# Nanobody edits at the surface of a helix-turn-helix regulator

The nanobody covers a mixed surface of helix, strand and loop on its target, a helix-turn-helix transcriptional regulator from Gammaproteobacteria. Glutamates and lysines lie there among hydrophobic side chains. All structures described here, and every gain, loss or lack of change in binding, are computed rather than measured.

Target sequence: EPKESGGSMKEYLLVPELMEMLRCSRATLYREIRAGRIPKPFRLSRGKSAWHKDDVKRIIEQRRVAANAGQ

Starting nanobody sequence: DVQLQASGGGSVQAGGSLRLSCVASQNLDSSYLMGWYRQVPGSQRERVALIWSDITGYAGSVEGRFTISRDNAKNSIYLQMNNLKPEDSAVYYCRAIRGGSYWGQGTQVTVSS

Structure prediction before any mutation:
Amino acid sequence: EPKESGGSMKEYLLVPELMEMLRCSRATLYREIRAGRIPKPFRLSRGKSAWHKDDVKRIIEQRRVAANAGQ
Amino acid sequence: DVQLQASGGGSVQAGGSLRLSCVASQNLDSSYLMGWYRQVPGSQRERVALIWSDITGYAGSVEGRFTISRDNAKNSIYLQMNNLKPEDSAVYYCRAIRGGSYWGQGTQVTVSS
Repeated sequence: EPKESGGSMKEYLLVPELMEMLRCSRATLYREIRAGRIPKPFRLSRGKSAWHKDDVKRIIEQRRVAANAGQ
Repeated sequence: DVQLQASGGGSVQAGGSLRLSCVASQNLDSSYLMGWYRQVPGSQRERVALIWSDITGYAGSVEGRFTISRDNAKNSIYLQMNNLKPEDSAVYYCRAIRGGSYWGQGTQVTVSS
């Protein structure tokens, strides 16, 4: 695989992983995407949506702030 | 199929430390979401710590006391547990997630007051 700067194609998070990280349902995840609170995933392959590392960092930071405020 | 082996559990006095290790049978590159979970009999498994690439996250009850780390050359993740409390007593499991999920066998941690 060609080396890429920063995150490679190997460093992407799939829907089940993000659901586990956020402890949310699939329905909640997609509602948050539609609302713009979670960035839109890219299409890795048919039926597979994913997020690159920069998006994952943003998601985790936003959720950490929210969790501290209203846990 | 990925097989995970957790170790490092034991008995320790409150305030003590333990280091858990989880070794994979195959190469676990940084794309796997890896983690430590714990379970007291009769309860659901509780998420303790997660690591993906160099990003980590912790349950509030362990933040500041536990540190998850990854050594890709050894196909391993670790959990350094400091300032242990009796409520940390549980069976600890490691998990690897990449679409599907793989669980290790548990390792018992017992913290005495």

Numbering is sequential along each chain rather than by an antibody scheme. All edits are to the binder, and each candidate is built on and compared with the current lead, initially the starting design.

## 1. S31W, L33H and W52N

The combination of S31W and L33H in CDR1 with W52N in CDR2 is predicted to be strongly deleterious. In the current lead, Ser31 rests against target Lys10, Leu33 against target Glu17 and Glu20, and Trp52 across target Glu11, Tyr12, Leu13, Lys53 and Val56. The candidate cannot be placed reliably on the target. A small, polar asparagine probably covers little of the tryptophan's footprint, although the other edits may contribute.

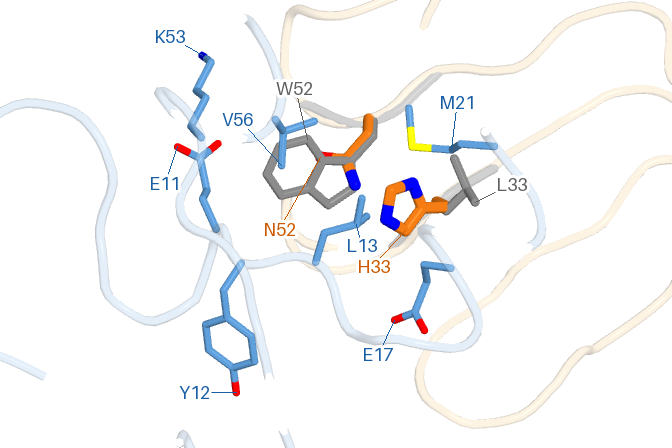
W52N and L33H are laid onto the earlier design's pose near target Tyr12, Leu13 and Glu17, with old side chains gray, new ones orange and target residues blue. Each close-up shows one of several predicted models, with close polar atoms joined by dashes; the text follows the consensus of the predictions, so the two can differ.

## 2. D29L and L50Q

With D29L in CDR1 and L50Q in CDR2, computed binding goes up. Gln50 keeps the leucine's contact with target Met21, and its amide adds a hydrogen bond to that residue's backbone. Framework Arg47 loses its own bond to this backbone but gains a salt bridge to target Glu20, while Ser31 leaves target Lys10. Asp29 only grazes Lys10 and Leu29 makes no lasting contact, so Gln50 is the likelier contributor. Both edits enter the current lead.

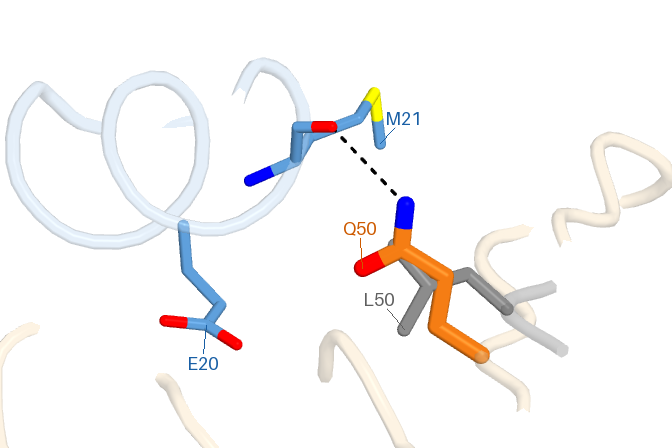
L50Q is shown beside target Glu20 and Met21.

## 3. R95Y, I97Y and G99T

Three CDR3 edits, R95Y, I97Y and G99T, are expected to reduce affinity sharply. In the current lead, Arg95 forms a salt bridge with target Glu20, Ile97 lies against target Glu17 and Glu20, and the Gly99 backbone bonds to Glu17. The candidate yields no dependable complex. Lost charge pairing and added bulk are both plausible causes.

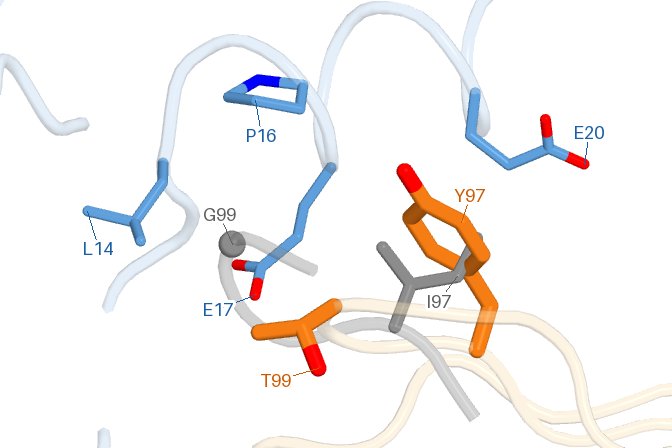
I97Y and G99T are shown with target Leu14, Pro16, Glu17 and Glu20.

## 4. S31N and I97M

Pairing S31N in CDR1 with I97M in CDR3 is predicted to strengthen binding. Ser31 has no persistent contact at this stage, whereas the longer Asn31 hydrogen-bonds to the backbone of target Lys10 and Tyr12. Met97 lies against target Glu17 and Glu20 as the isoleucine does. Binder Arg98 also gains contact with target Leu14, while Trp52 loses one with target Met21. The new hydrogen bonds offer an explanation, though neither edit is tested alone. This candidate becomes the current lead.

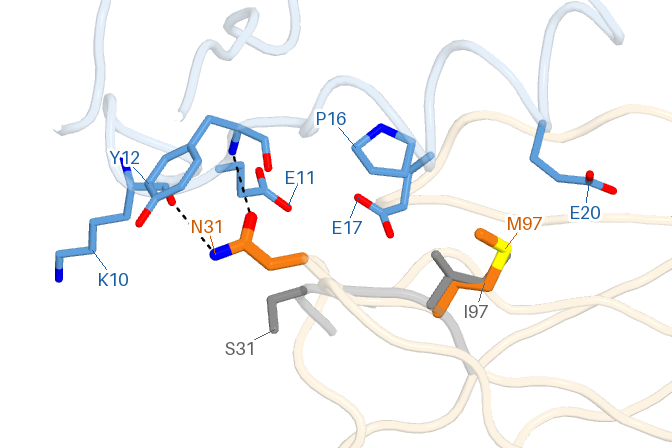
I97M and S31N are shown with target Lys10, Tyr12, Glu17 and Glu20.

## 5. S30F and I55V

Together, S30F in CDR1 and I55V in CDR2 are predicted to be neutral. Phe30 gives up the serine's hydrogen bond to target Glu11 and spreads over target Glu4, Met9, Lys10 and Glu11. Val55 stays against target Lys57 but exchanges Val56 for Met21, and binder Asp54 gains a salt bridge to Lys57. Gains and losses may cancel, and the current lead is unchanged.

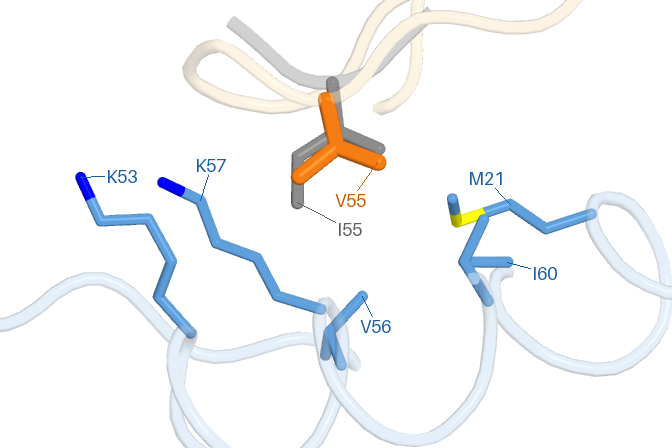
I55V is shown among target Met21, Val56, Lys57 and Ile60.

## 6. S53A, T56L and G57L

The CDR2 edits S53A, T56L and G57L leave computed binding about the same. Ala53 lacks the hydroxyl that bonds to target Glu11 and Lys53, and only brushes them. Position 56 has no stable contact before or after, while Leu57 reaches target Met21 and Ile60, which the glycine does not. Binder Asp54 gains a salt bridge to target Lys57, and Gln50 stops packing against Met21. New hydrophobic contact may offset the lost hydrogen bonds. None of the edits is kept.

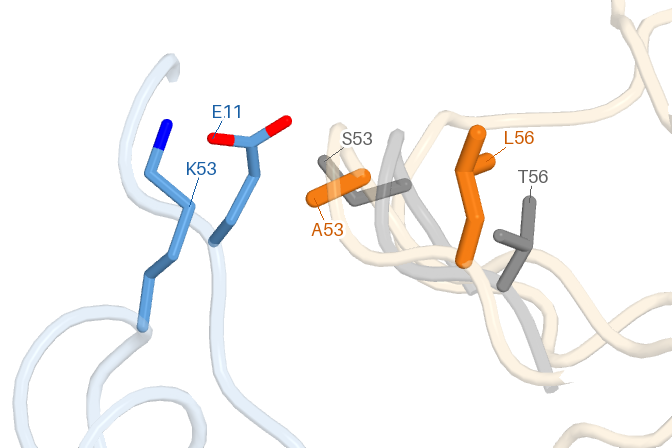
S53A and T56L are shown with target Glu11 and Lys53.

## 7. W52M, M97H and G99R

A candidate carrying W52M in CDR2 with M97H and G99R in CDR3 is expected to be a much weaker binder. Its position on the target is uncertain, so new contacts cannot be assigned. Methionine is hydrophobic but lacks the broad ring that Trp52 lays over target Tyr12, Leu13 and Val56. The CDR3 edits may also disturb the fit against target Glu17.

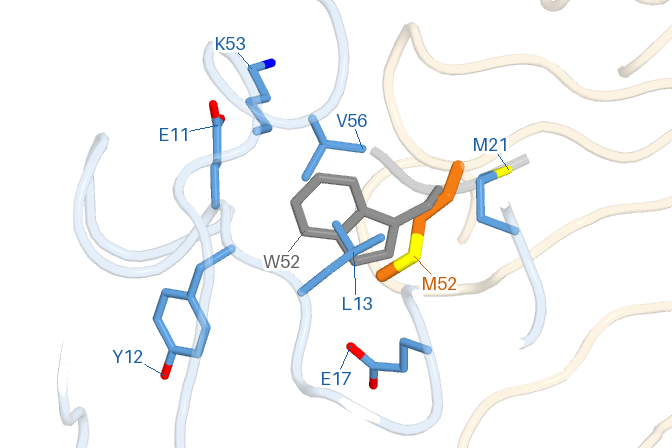
W52M is shown near target Tyr12, Leu13, Lys53 and Val56.

## 8. L33Y, W52Y and I55G

Computed binding goes down steeply with L33Y in CDR1 and W52Y and I55G in CDR2. No credible bound arrangement emerges. Leu33 in the current lead fits against target Glu17, Glu20 and Met21, where tyrosine may be too large. Tyr52 offers a smaller ring, and Gly55 removes the side chain that meets target Val56 and Lys57. These effects cannot be separated.

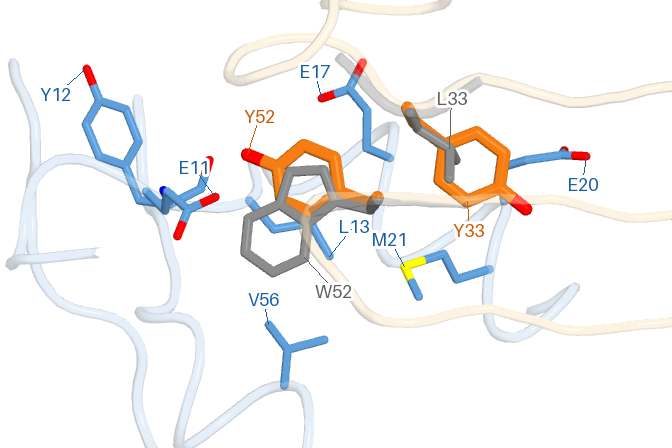
W52Y and L33Y are laid onto the earlier design's pose near target Tyr12, Leu13, Glu17, Glu20 and Met21.

## 9. L33E and G100A

The pair L33E in CDR1 and G100A in CDR3 is predicted to weaken binding greatly. Again the complex cannot be modelled with confidence. Glu33 would bring a negative charge next to target Glu17 and Glu20, making repulsion a reasonable inference. Gly100 makes only marginal contact with Glu17, but alanine could still restrict the loop's shape.

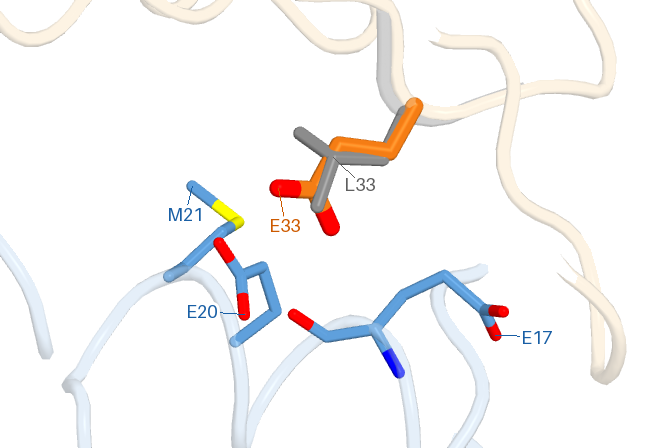
L33E is laid onto the earlier design's pose beside target Glu17, Glu20 and Met21.

## 10. Q50A and G100W

Introducing Q50A in CDR2 and G100W in CDR3 is expected to reduce affinity. Ala50 no longer reaches target Met21, and Trp100 finds no lasting partner despite its size. Binder Asn31 also loses its bond to the target Tyr12 backbone. New contacts from Ile55 to target Met21 and from Met97 to target Pro16 apparently fail to compensate.

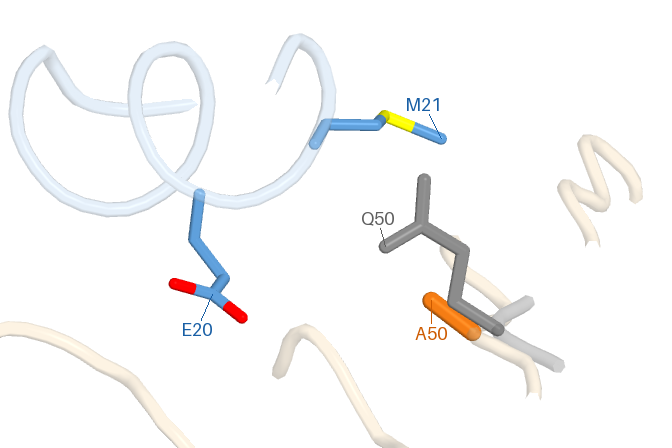
Q50A is shown beside target Glu20 and Met21.

## 11. D54N, R95A and G100K

D54N in CDR2, combined with R95A and G100K in CDR3, is predicted to be deleterious. Asn54 turns a salt bridge with target Lys53 into a hydrogen bond, Ala95 abandons the bridge to target Glu20, and Lys100 forms no replacement. Binder Met97 also leaves target Glu17. The loss of two charge pairs probably outweighs the packing gained by Trp52 on target Met21 and Ile55 on target Ile60.

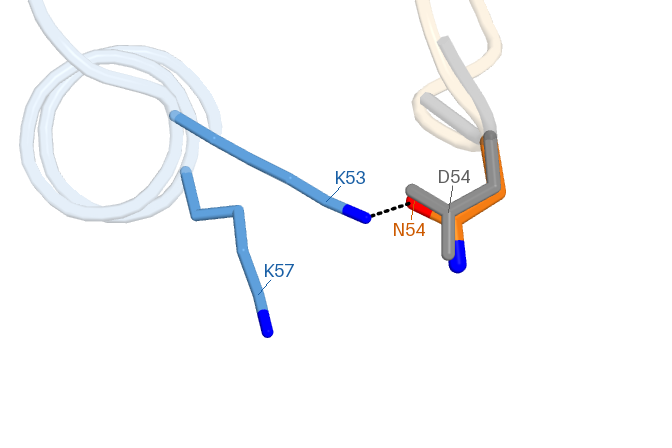
D54N is shown with target Lys53 and Lys57.

## 12. W52F, R95Q and G99K

With W52F in CDR2 and R95Q and G99K in CDR3, the nanobody is expected to be a weaker binder. Phe52 touches the same target residues as the tryptophan, and Lys99 keeps the backbone bond to target Glu17 while reaching Leu14. Uncharged Gln95, however, loses target Glu20, a plausible source of the decline. Elsewhere, binder Asp54 switches from target Lys53 to Lys57, Asn31 loses its bond to target Lys10, and Gln50 leaves target Met21.

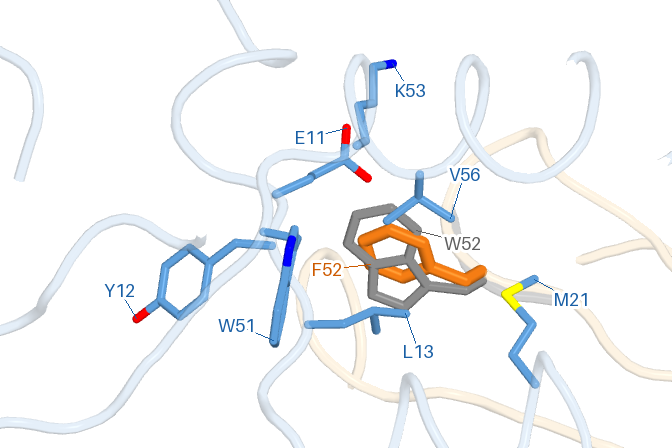
W52F is shown among target Glu11, Tyr12, Leu13, Lys53 and Val56.

## 13. L29D, S53A and G57L

The reversion L29D in CDR1, together with S53A and G57L in CDR2, is predicted to be beneficial. Ala53 packs against target Glu11 and Lys53 without the serine's hydrogen bonds, Leu57 covers hydrophobic target Met21 and Ile60, and Asp54 adds a salt bridge to target Lys57.

Candidate 6 shares both CDR2 edits yet is predicted to be neutral, so restoring Asp29, keeping Thr56, or both appear to matter. Position 29 has no sustained contact with either side chain, so contacts do not explain its role. All three edits pass into the current lead.

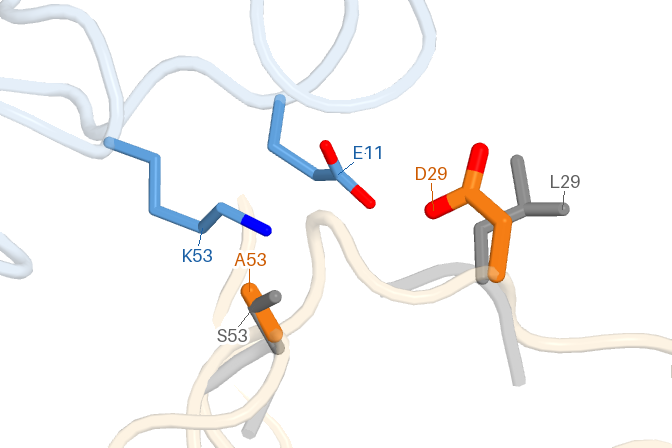
S53A and L29D are shown with target Glu11 and Lys53.

## 14. T56N and R98D

Making T56N in CDR2 and R98D in CDR3 is predicted to weaken binding severely. The Thr56 backbone in the current lead bonds to target Arg64, a link that Asn56 lacks. Arg98 hydrogen-bonds to the target Tyr12 backbone and lies along Tyr12 and Leu14. Asp98 retains only the bond from its own backbone to target Glu17. Its short side chain probably cannot span this patch, and its charge may be repelled by Glu17.

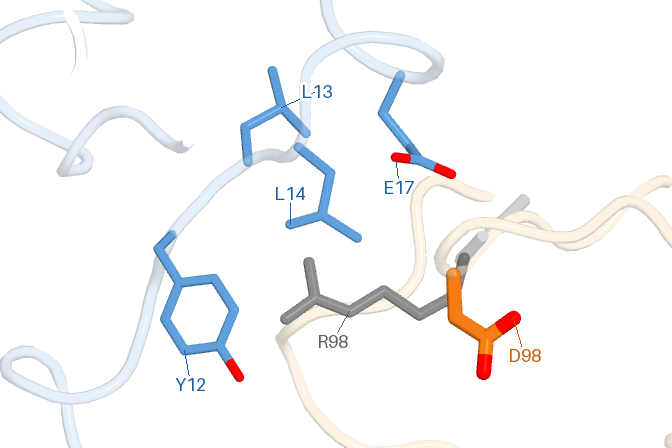
R98D is shown with target Tyr12, Leu13, Leu14 and Glu17.

## 15. R95M and R98V

Computed binding goes down when R95M and R98V replace both CDR3 arginines. Met95 only skims target Glu20, with no salt bridge, and Val98 holds none of the arginine's contacts. Binder Asn31 and Gly99 also lose their bonds to target Tyr12 and Glu17, respectively. Hydrophobic side chains appear to be poor substitutes beside these glutamates.

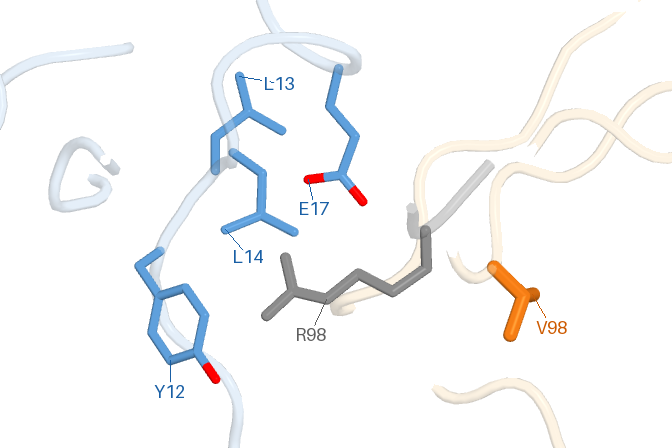
R98V is shown with target Tyr12, Leu13, Leu14 and Glu17.

## 16. W52Y and D54S

The CDR2 pair W52Y and D54S is expected to reduce affinity. Tyr52 keeps most of the tryptophan's contacts, trades target Glu11 for Met21, and adds a hydrogen bond to the target Tyr12 backbone. Ser54 loses the salt bridges to both target Lys53 and Lys57, and binder Ala53 leaves Glu11. The missing charge may account for the result, although the smaller ring could contribute.

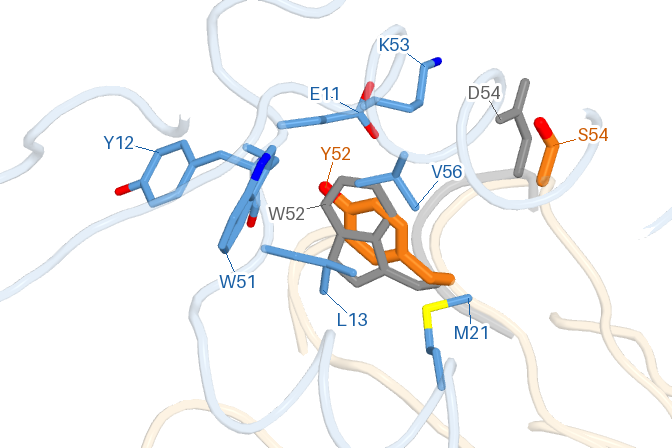
W52Y and D54S are shown with target Tyr12, Leu13, Met21, Lys53 and Val56.

## The resulting design and what the target favors

Candidate 13 is the best overall. It differs from the start by S31N, L50Q, S53A, G57L and I97M, has a confidently modelled interface, and is expected to be a much stronger binder.

Final nanobody sequence: DVQLQASGGGSVQAGGSLRLSCVASQNLDSNYLMGWYRQVPGSQRERVAQIWADITLYAGSVEGRFTISRDNAKNSIYLQMNNLKPEDSAVYYCRAMRGGSYWGQGTQVTVSS

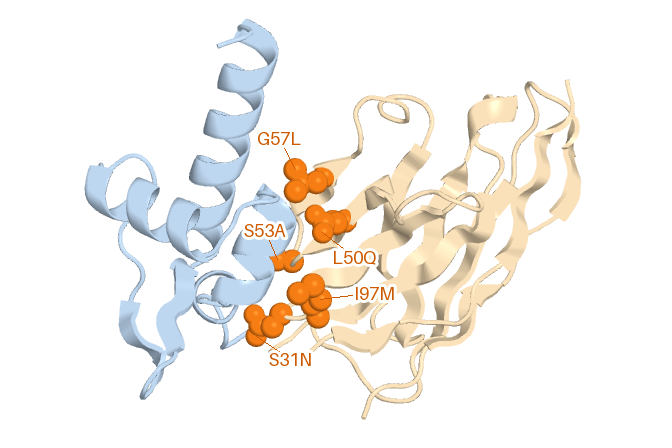
The whole final complex is shown with the target pale blue, the binder pale orange and the side chains that differ from the start as orange spheres.

Because edits always come in groups, preferences at single positions remain inferences. The predictions favor complementary charges: binder Arg95 against target Glu20, and binder Asp54 between target Lys53 and Lys57. Long Arg98 follows target Tyr12 and Leu14, while Asn31 supplies an amide for the Tyr12 backbone. Framework Tyr37 and Arg47, never edited, add hydrogen bonds around target Glu20 and Met21.

Between these polar anchors, the models favor a broad aromatic at binder position 52, with tryptophan covering target Tyr12, Leu13 and Val56. Aliphatic side chains complete the fit: Leu33 and Met97 against target Glu17 and Glu20, Ile55 against target Val56 and Lys57, and Leu57 over target Met21 and Ile60. Gln50 is retained but has no steady contact in the final complex.

The predictions argue against placing acidic residues at binder positions 33 or 98, removing the charges at 54, 95 or 98, or shrinking Trp52. Every candidate that replaces Leu33, Gly99 or Gly100 also has weaker computed binding, so the leucine and both CDR3 glycines are best preserved.